# An antibody Fv against a gpW family head-tail joining protein

A glycine sits within a helix of the target, a gpW family head-tail joining protein from Brevundimonas, leaving an opening in the surface beside a tyrosine. From there the binding site extends past an aspartate and an arginine-bearing loop to the neighbouring strands.

Target sequence: MTTPAQCLVEAEAAYHALMTGRAAVTVTDQSGESITYGRARASDLAGYITNLKQQISGRPSPKTIRFRTSKGI

Starting Fv: VH: QVQLQESGPGLVQPSQSLSITCTVSGFSLTRNVIHWVRQSPGKGLEWLGVIGAYGNPDYNAAFISRLSISKDNSKSQVFFKMNSLQTNDTAIYFCVRDEARQQGLDYWGQGTLVTVSA VL: DVLMTQTPLSLPVSLGDQASISCRSSQTFDDSDDLAFFEWYLQKPGQSPKLLIYKASTRDSGVPDRFSGSGSGTDFTLKISRVEAADLGVYYCFQSYELPLTFGGGTKLEIK

Folding the sequences together gives this model.
Amino acid sequence: MTTPAQCLVEAEAAYHALMTGRAAVTVTDQSGESITYGRARASDLAGYITNLKQQISGRPSPKTIRFRTSKGI
Amino acid sequence: QVQLQESGPGLVQPSQSLSITCTVSGFSLTRNVIHWVRQSPGKGLEWLGVIGAYGNPDYNAAFISRLSISKDNSKSQVFFKMNSLQTNDTAIYFCVRDEARQQGLDYWGQGTLVTVSA
Amino acid sequence: DVLMTQTPLSLPVSLGDQASISCRSSQTFDDSDDLAFFEWYLQKPGQSPKLLIYKASTRDSGVPDRFSGSGSGTDFTLKISRVEAADLGVYYCFQSYELPLTFGGGTKLEIK
Repeated sequence: MTTPAQCLVEAEAAYHALMTGRAAVTVTDQSGESITYGRARASDLAGYITNLKQQISGRPSPKTIRFRTSKGI
Repeated sequence: QVQLQESGPGLVQPSQSLSITCTVSGFSLTRNVIHWVRQSPGKGLEWLGVIGAYGNPDYNAAFISRLSISKDNSKSQVFFKMNSLQTNDTAIYFCVRDEARQQGLDYWGQGTLVTVSA
Repeated sequence: DVLMTQTPLSLPVSLGDQASISCRSSQTFDDSDDLAFFEWYLQKPGQSPKLLIYKASTRDSGVPDRFSGSGSGTDFTLKISRVEAADLGVYYCFQSYELPLTFGGGTKLEIK
């Protein structure tokens, strides 16, 4: 499986190409399948990019139980 | 087996809100896009909006002020809410799968008739 | 909004006839990437619409080869070489090139 960071580089390049004039762009998703985005689906590609960024910034932590009453808050 | 099924109220009074639940099976909402389309005698097939695999919605600008689409991936459900209904919102409402590999709107629910009448 | 104009609105035929349905788009589809955003749907009486042709000319799985789609630019055509009873219903063209996604007004294929 391609890493989230590798997927993010491709997806951001595809998003840029779409926003700067391409009618359609194709990216490989995390399962290895090709997905094509047109400008009408730019928000779905942006959603994918946001998800990849969240995976990278929210990298798996050790399975430690944490209690955060002030945040929950 | 891919299935989509709309569940809605049937009858709605003018100015009230419409809520429809689309329950899906045979595929994951995390990998698939769901569109909402309605059909009426006056306007034919009319695209209303969409929710992407990653939860970002888009709306037809004509409806954006009164339409909200959301989903719960774990329940395999997509939620459609439209406010301020008028009699010309009477239509059959469909949820529709769009497989992300650009093979079109390949599976449609059976549709749910919504009648807006005083 | 991209306007999809279908002609004719009603197409009466005898079984076995050839049928031809036109769709004109206000948006031009000039290269092969653009055609990915043009489709045809059939709605049989009492049923939901069903994908028939995608990428302007590629038949969906299970669609008989008597259906053929063609066109580019602004003009698209769906042809049925020998109409059968199962082909009766309303045909819609569709674009997903830009928001909002839009359908044509429909062409009803019906018996004379």

The structures and binding effects described here may be plausible, but all are computed and none is measured. Binder residues carry H: for the heavy chain or L: for the light, and target residues have no prefix. Numbering is sequential along each chain.

At the start, CDR-H2 meets the helix, CDR-H3 lies along the strand from Glu33 to Thr36, and the light chain covers the loops around Ala24 and Arg39. Each variant is made from the best design so far, the incumbent, and compared with it.

## H:V33I, H:Y54D and L:F37W

Combining H:V33I, H:Y54D and L:F37W is predicted to impair binding severely. In the incumbent, H:Tyr54 lies against Gly47, Tyr48 and Asn51, L:Phe37 covers Ala24 and Gly38, and H:Val33 grazes Asp44. The variant cannot be placed reliably. Losing the ring against the helix is a plausible cause, but no swap is tested alone.

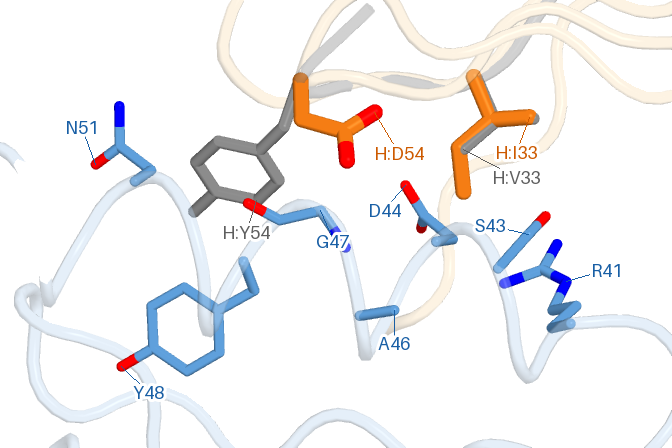
H:Y54D and H:V33I overlaid on the earlier pose near Asp44, Gly47, Tyr48 and Asn51, with old side chains gray, new ones orange and target residues blue. The close-ups each come from a single predicted structure, whose polar contacts are dashed; the text counts only contacts that most of the models share.

## H:A53Y

With H:A53Y, the Fv is predicted to bind more weakly. H:Ala53 in CDR-H2 hydrogen-bonds through its backbone to Asp44, whereas the tyrosine reaches Ile35. The pose shifts, H:Ala100 loses Ile35, and H:Gln102 loses its bond to the Thr36 backbone. The large ring seems to compete with CDR-H3 for space.

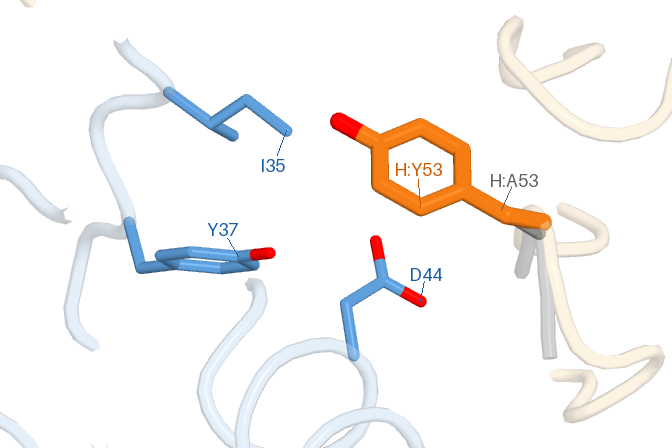
H:A53Y with Ile35, Tyr37 and Asp44.

## L:A36N

The swap L:A36N comes out ahead in the prediction and is carried forward. Alanine at this CDR-L1 position has no lasting target contact, while asparagine just reaches Thr36. A polar amide may suit the threonine, though so faint a contact does not fully explain the gain.

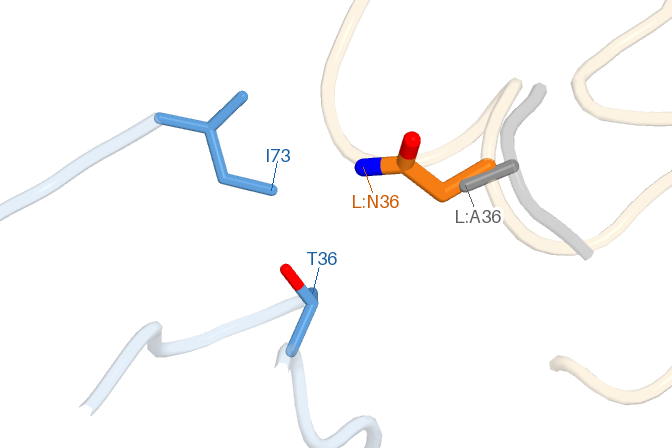
L:A36N with Thr36 and Ile73.

## H:R101E

H:R101E gives a poorer predicted binder. H:Arg101 in CDR-H3 rests against Glu33 and forms a salt bridge with it. Glutamate puts a negative charge beside that same carboxylate, probably turning attraction into repulsion. The arginine stays.

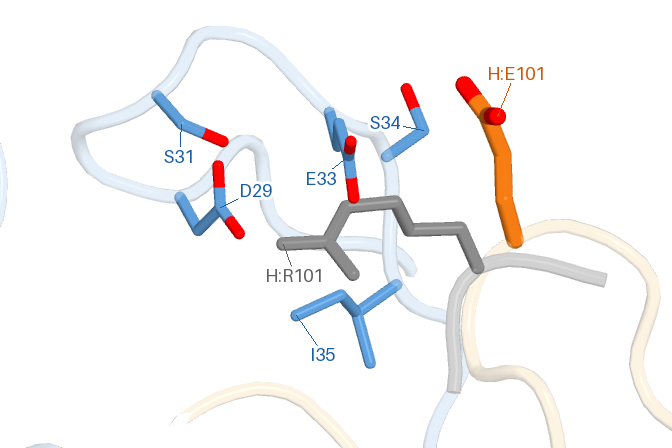
H:R101E with Asp29, Glu33 and Ile35.

## H:D58L

H:D58L is predicted to diminish binding sharply. H:Asp58 in CDR-H2 hydrogen-bonds to Ser43, which a leucine side chain cannot do. That polar pairing may be important, although the variant yields no dependable pose in which to check.

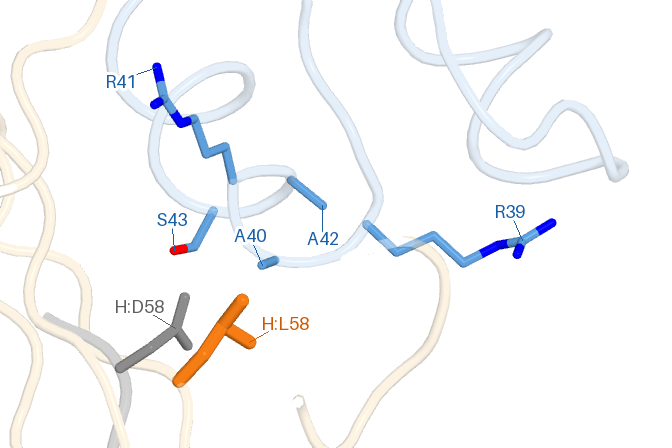
H:D58L with the target stretch from Arg39 to Ser43.

## H:G52W

The H:G52W variant is predicted to bind more tightly and becomes the incumbent. H:Gly52 in CDR-H2 only brushes Asp44, but tryptophan spreads across Ala40, Arg41, Ser43 and Asp44. The pose adjusts, and the H:Tyr54 backbone gains a hydrogen bond to Asp44. The broad indole appears to fill unused space where the target's loop meets its helix.

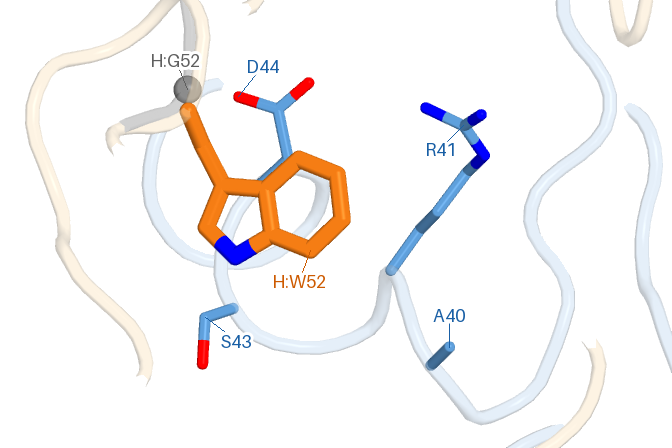
H:G52W with Ala40, Arg41, Ser43 and Asp44.

## H:D98K

H:D98K falls far behind in the prediction. H:Asp98 in CDR-H3 forms a salt bridge with Arg41, and lysine brings a positive charge there instead. The pose moves: H:Ala100 gains a backbone bond to Arg41 and H:Arg101 settles against Glu33, but CDR-H2 loses both backbone bonds to Asp44 and the packing of H:Asn56 on Ser43. Repulsion at one position probably unsettles the neighbouring loop too.

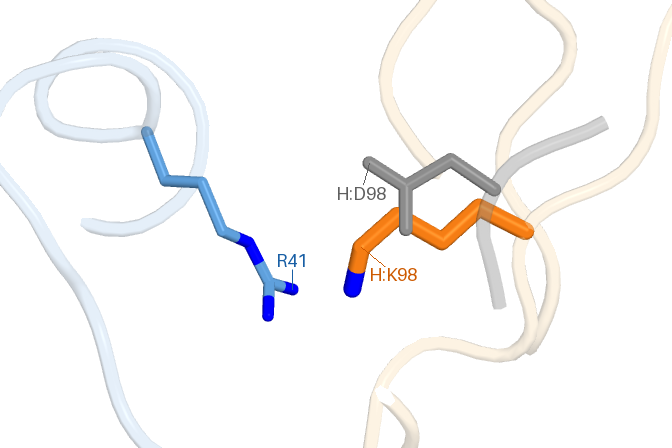
H:D98K with Arg41.

## H:A53P

Predicted binding is about the same with H:A53P, and the incumbent stands. Proline has no backbone NH to donate, and alanine's bond to Asp44 gives way to a glancing contact. H:Tyr54 also loses its bond to Asp44 and H:Asn56 its packing on Ser43. A new backbone bond between L:Tyr97 and Arg39 may compensate.

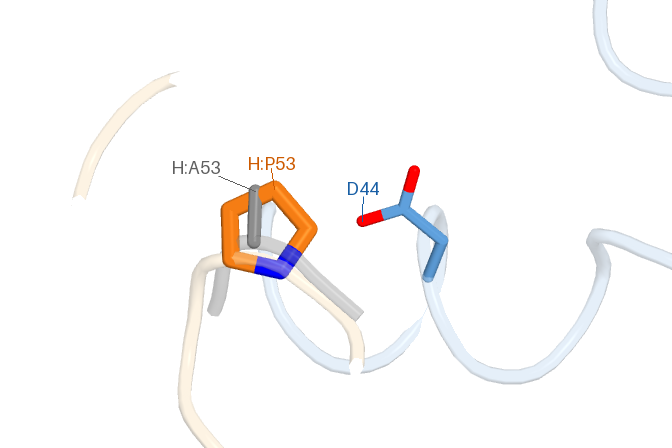
H:A53P beside Asp44, with the old binder overlaid on the new pose.

## H:R31N, H:Y54F and L:D30Y

Together, H:R31N, H:Y54F and L:D30Y leave predicted binding essentially unchanged and are not kept. H:Arg31, originally salt-bridged to Glu33, by now only skims the target, as does L:Asp30, and neither replacement holds a steady contact. H:Phe54 still covers Gly47, Tyr48 and Asn51, although the shifted pose lacks the backbone bonds to Asp44 and the packing of H:Asn56 on Ser43. The ring of H:Tyr54 may therefore matter more than its hydroxyl.

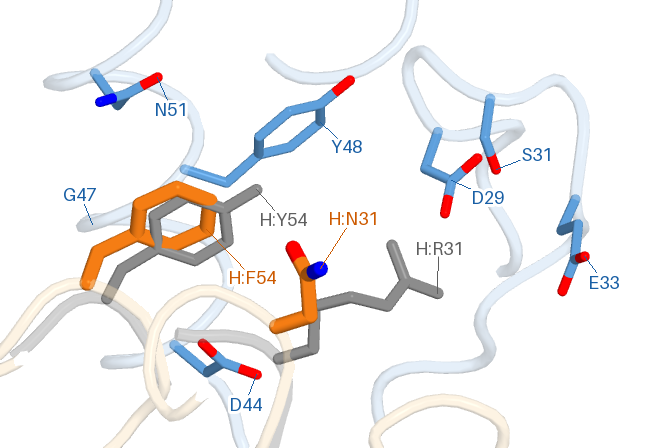
H:Y54F and H:R31N with Glu33, Asp44, Gly47, Tyr48 and Asn51.

## H:V33G, L:D33K and L:Y97L

The set H:V33G, L:D33K and L:Y97L is predicted to improve binding, and all three swaps enter the incumbent. H:Gly33 gives up valine's slight touch on Arg41. L:Lys33 leans on Ala24, whereas the aspartate by this stage has no stable partner. L:Leu97 keeps the backbone bond to Ala40 but drops tyrosine's packing and hydrogen bond with Arg39.

In the altered pose, L:Glu98 forms a salt bridge with Arg39, L:Phe37 reaches Thr36, and H:Arg101 packs against Glu33. H:Trp52 loses Ala40, and H:Ala53 its bond to Asp44. Removing the tyrosine may free Arg39 for a charged partner, but the gain cannot be assigned to any one swap.

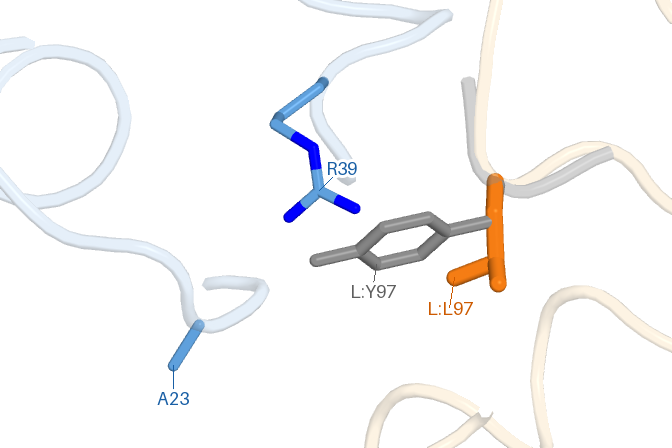
L:Y97L with Ala23 and Arg39.

## L:L97R

L:L97R comes out level in the prediction, so leucine remains. Arginine preserves the backbone bond to Ala40 and adds another to Arg39, against which L:Glu98 now packs. This CDR-L3 position engages the target through its main chain in both designs, which may explain why such different side chains fare alike.

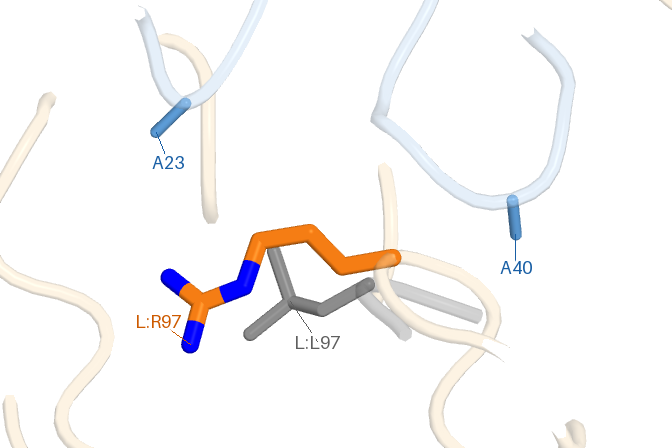
L:L97R near Ala23 and Ala40, with the old binder overlaid on the new pose.

## H:W52F, H:Y54R and H:D98Y

The variant carrying H:W52F, H:Y54R and H:D98Y is a far poorer predicted binder. It shrinks the ring that covers Arg41 and Asp44, removes the ring beside Gly47, and takes away the acid paired with Arg41. No trustworthy pose emerges, and any of these losses could contribute.

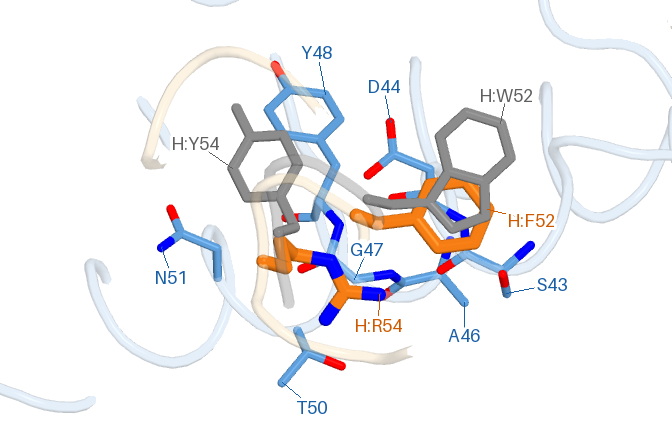
H:Y54R and H:W52F overlaid on the earlier pose near Ser43, Asp44, Gly47 and Tyr48.

## L:L99Q

L:L99Q makes no appreciable difference to predicted binding and is set aside. Like leucine, glutamine in this part of CDR-L3 rests on Ala40, and it adds a hydrogen bond to that residue's backbone. H:Gln102 gains contacts with Thr36 and Arg41, while the L:Glu98 salt bridge to Arg39 and the packing of H:Asn56 on Ser43 disappear. Gains and losses seem to cancel.

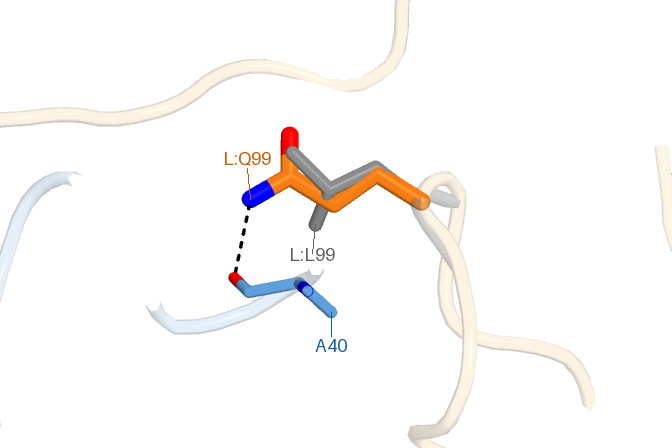
L:L99Q with Ala40.

## H:W52D

With H:W52D, the Fv is predicted to bind much more weakly. Aspartate lacks the broad face that tryptophan presents to Arg41 and Asp44, and its charge could repel Asp44. Both explanations remain inferences, since the variant has no reliable placement.

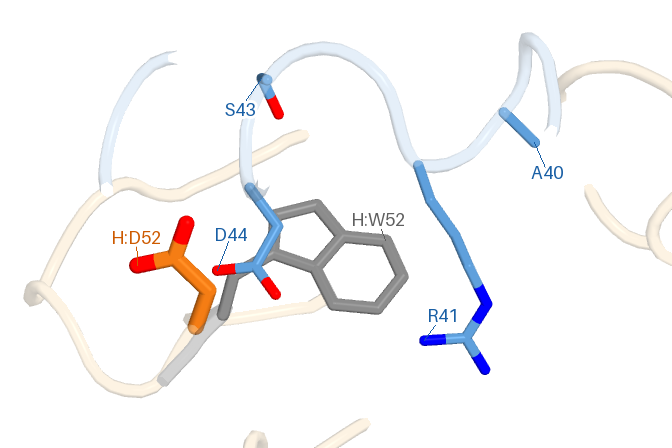
H:W52D overlaid on the earlier pose near Ala40, Arg41, Ser43 and Asp44.

## H:Q103N

H:Q103N is predicted to bind about as well as the incumbent, which is retained. H:Gln103 in CDR-H3 hydrogen-bonds to Arg41 and the Thr36 backbone, while the shorter asparagine only grazes both. The contacts do not explain why losing these bonds costs so little.

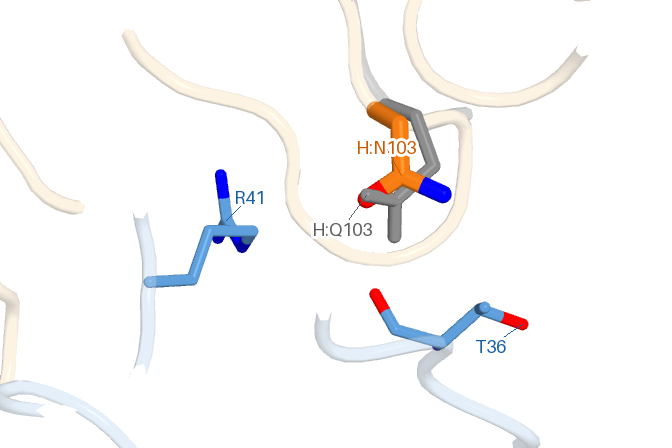
H:Q103N near Thr36 and Arg41, with the old binder overlaid on the new pose.

## The resulting design

The best design carries H:V33G, H:G52W, L:D33K, L:A36N and L:Y97L. It is predicted to bind far more tightly than the starting Fv, and its interface is modelled with confidence.

Final Fv: VH: QVQLQESGPGLVQPSQSLSITCTVSGFSLTRNGIHWVRQSPGKGLEWLGVIWAYGNPDYNAAFISRLSISKDNSKSQVFFKMNSLQTNDTAIYFCVRDEARQQGLDYWGQGTLVTVSA VL: DVLMTQTPLSLPVSLGDQASISCRSSQTFDDSKDLNFFEWYLQKPGQSPKLLIYKASTRDSGVPDRFSGSGSGTDFTLKISRVEAADLGVYYCFQSLELPLTFGGGTKLEIK

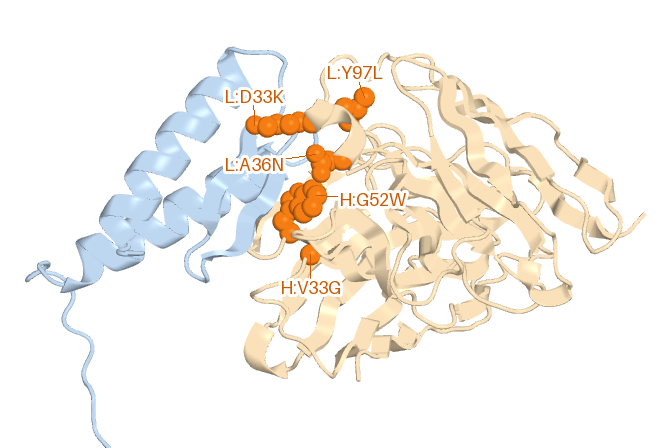
The whole final complex, with the target pale blue, the binder pale orange and side chains that differ from the start as orange spheres.

## What this target wants from a binder

The predictions favor aromatic rings against the helix: tryptophan at H:52 over Arg41 and Asp44, and tyrosine, or probably phenylalanine, at H:54 beside Gly47. They also favor matched polar partners, with H:Asp98 facing Arg41, H:Arg101 facing Glu33 and H:Asp58 bonded to Ser43.

On the light chain, asparagine is preferred to alanine at L:36, beside Thr36. L:Lys33 and L:Phe37 cover Ala24, and L:Glu98 pairs with Arg39, though their separate contributions are untested. There is more latitude at L:97, L:99 and H:103, which accept arginine, glutamine and asparagine respectively with little predicted change.

The predictions argue against reversing the charge opposite Arg41 or Glu33, putting an acid at H:52, placing a bulky ring at H:53, or replacing H:Asp58 with a hydrophobic side chain such as leucine.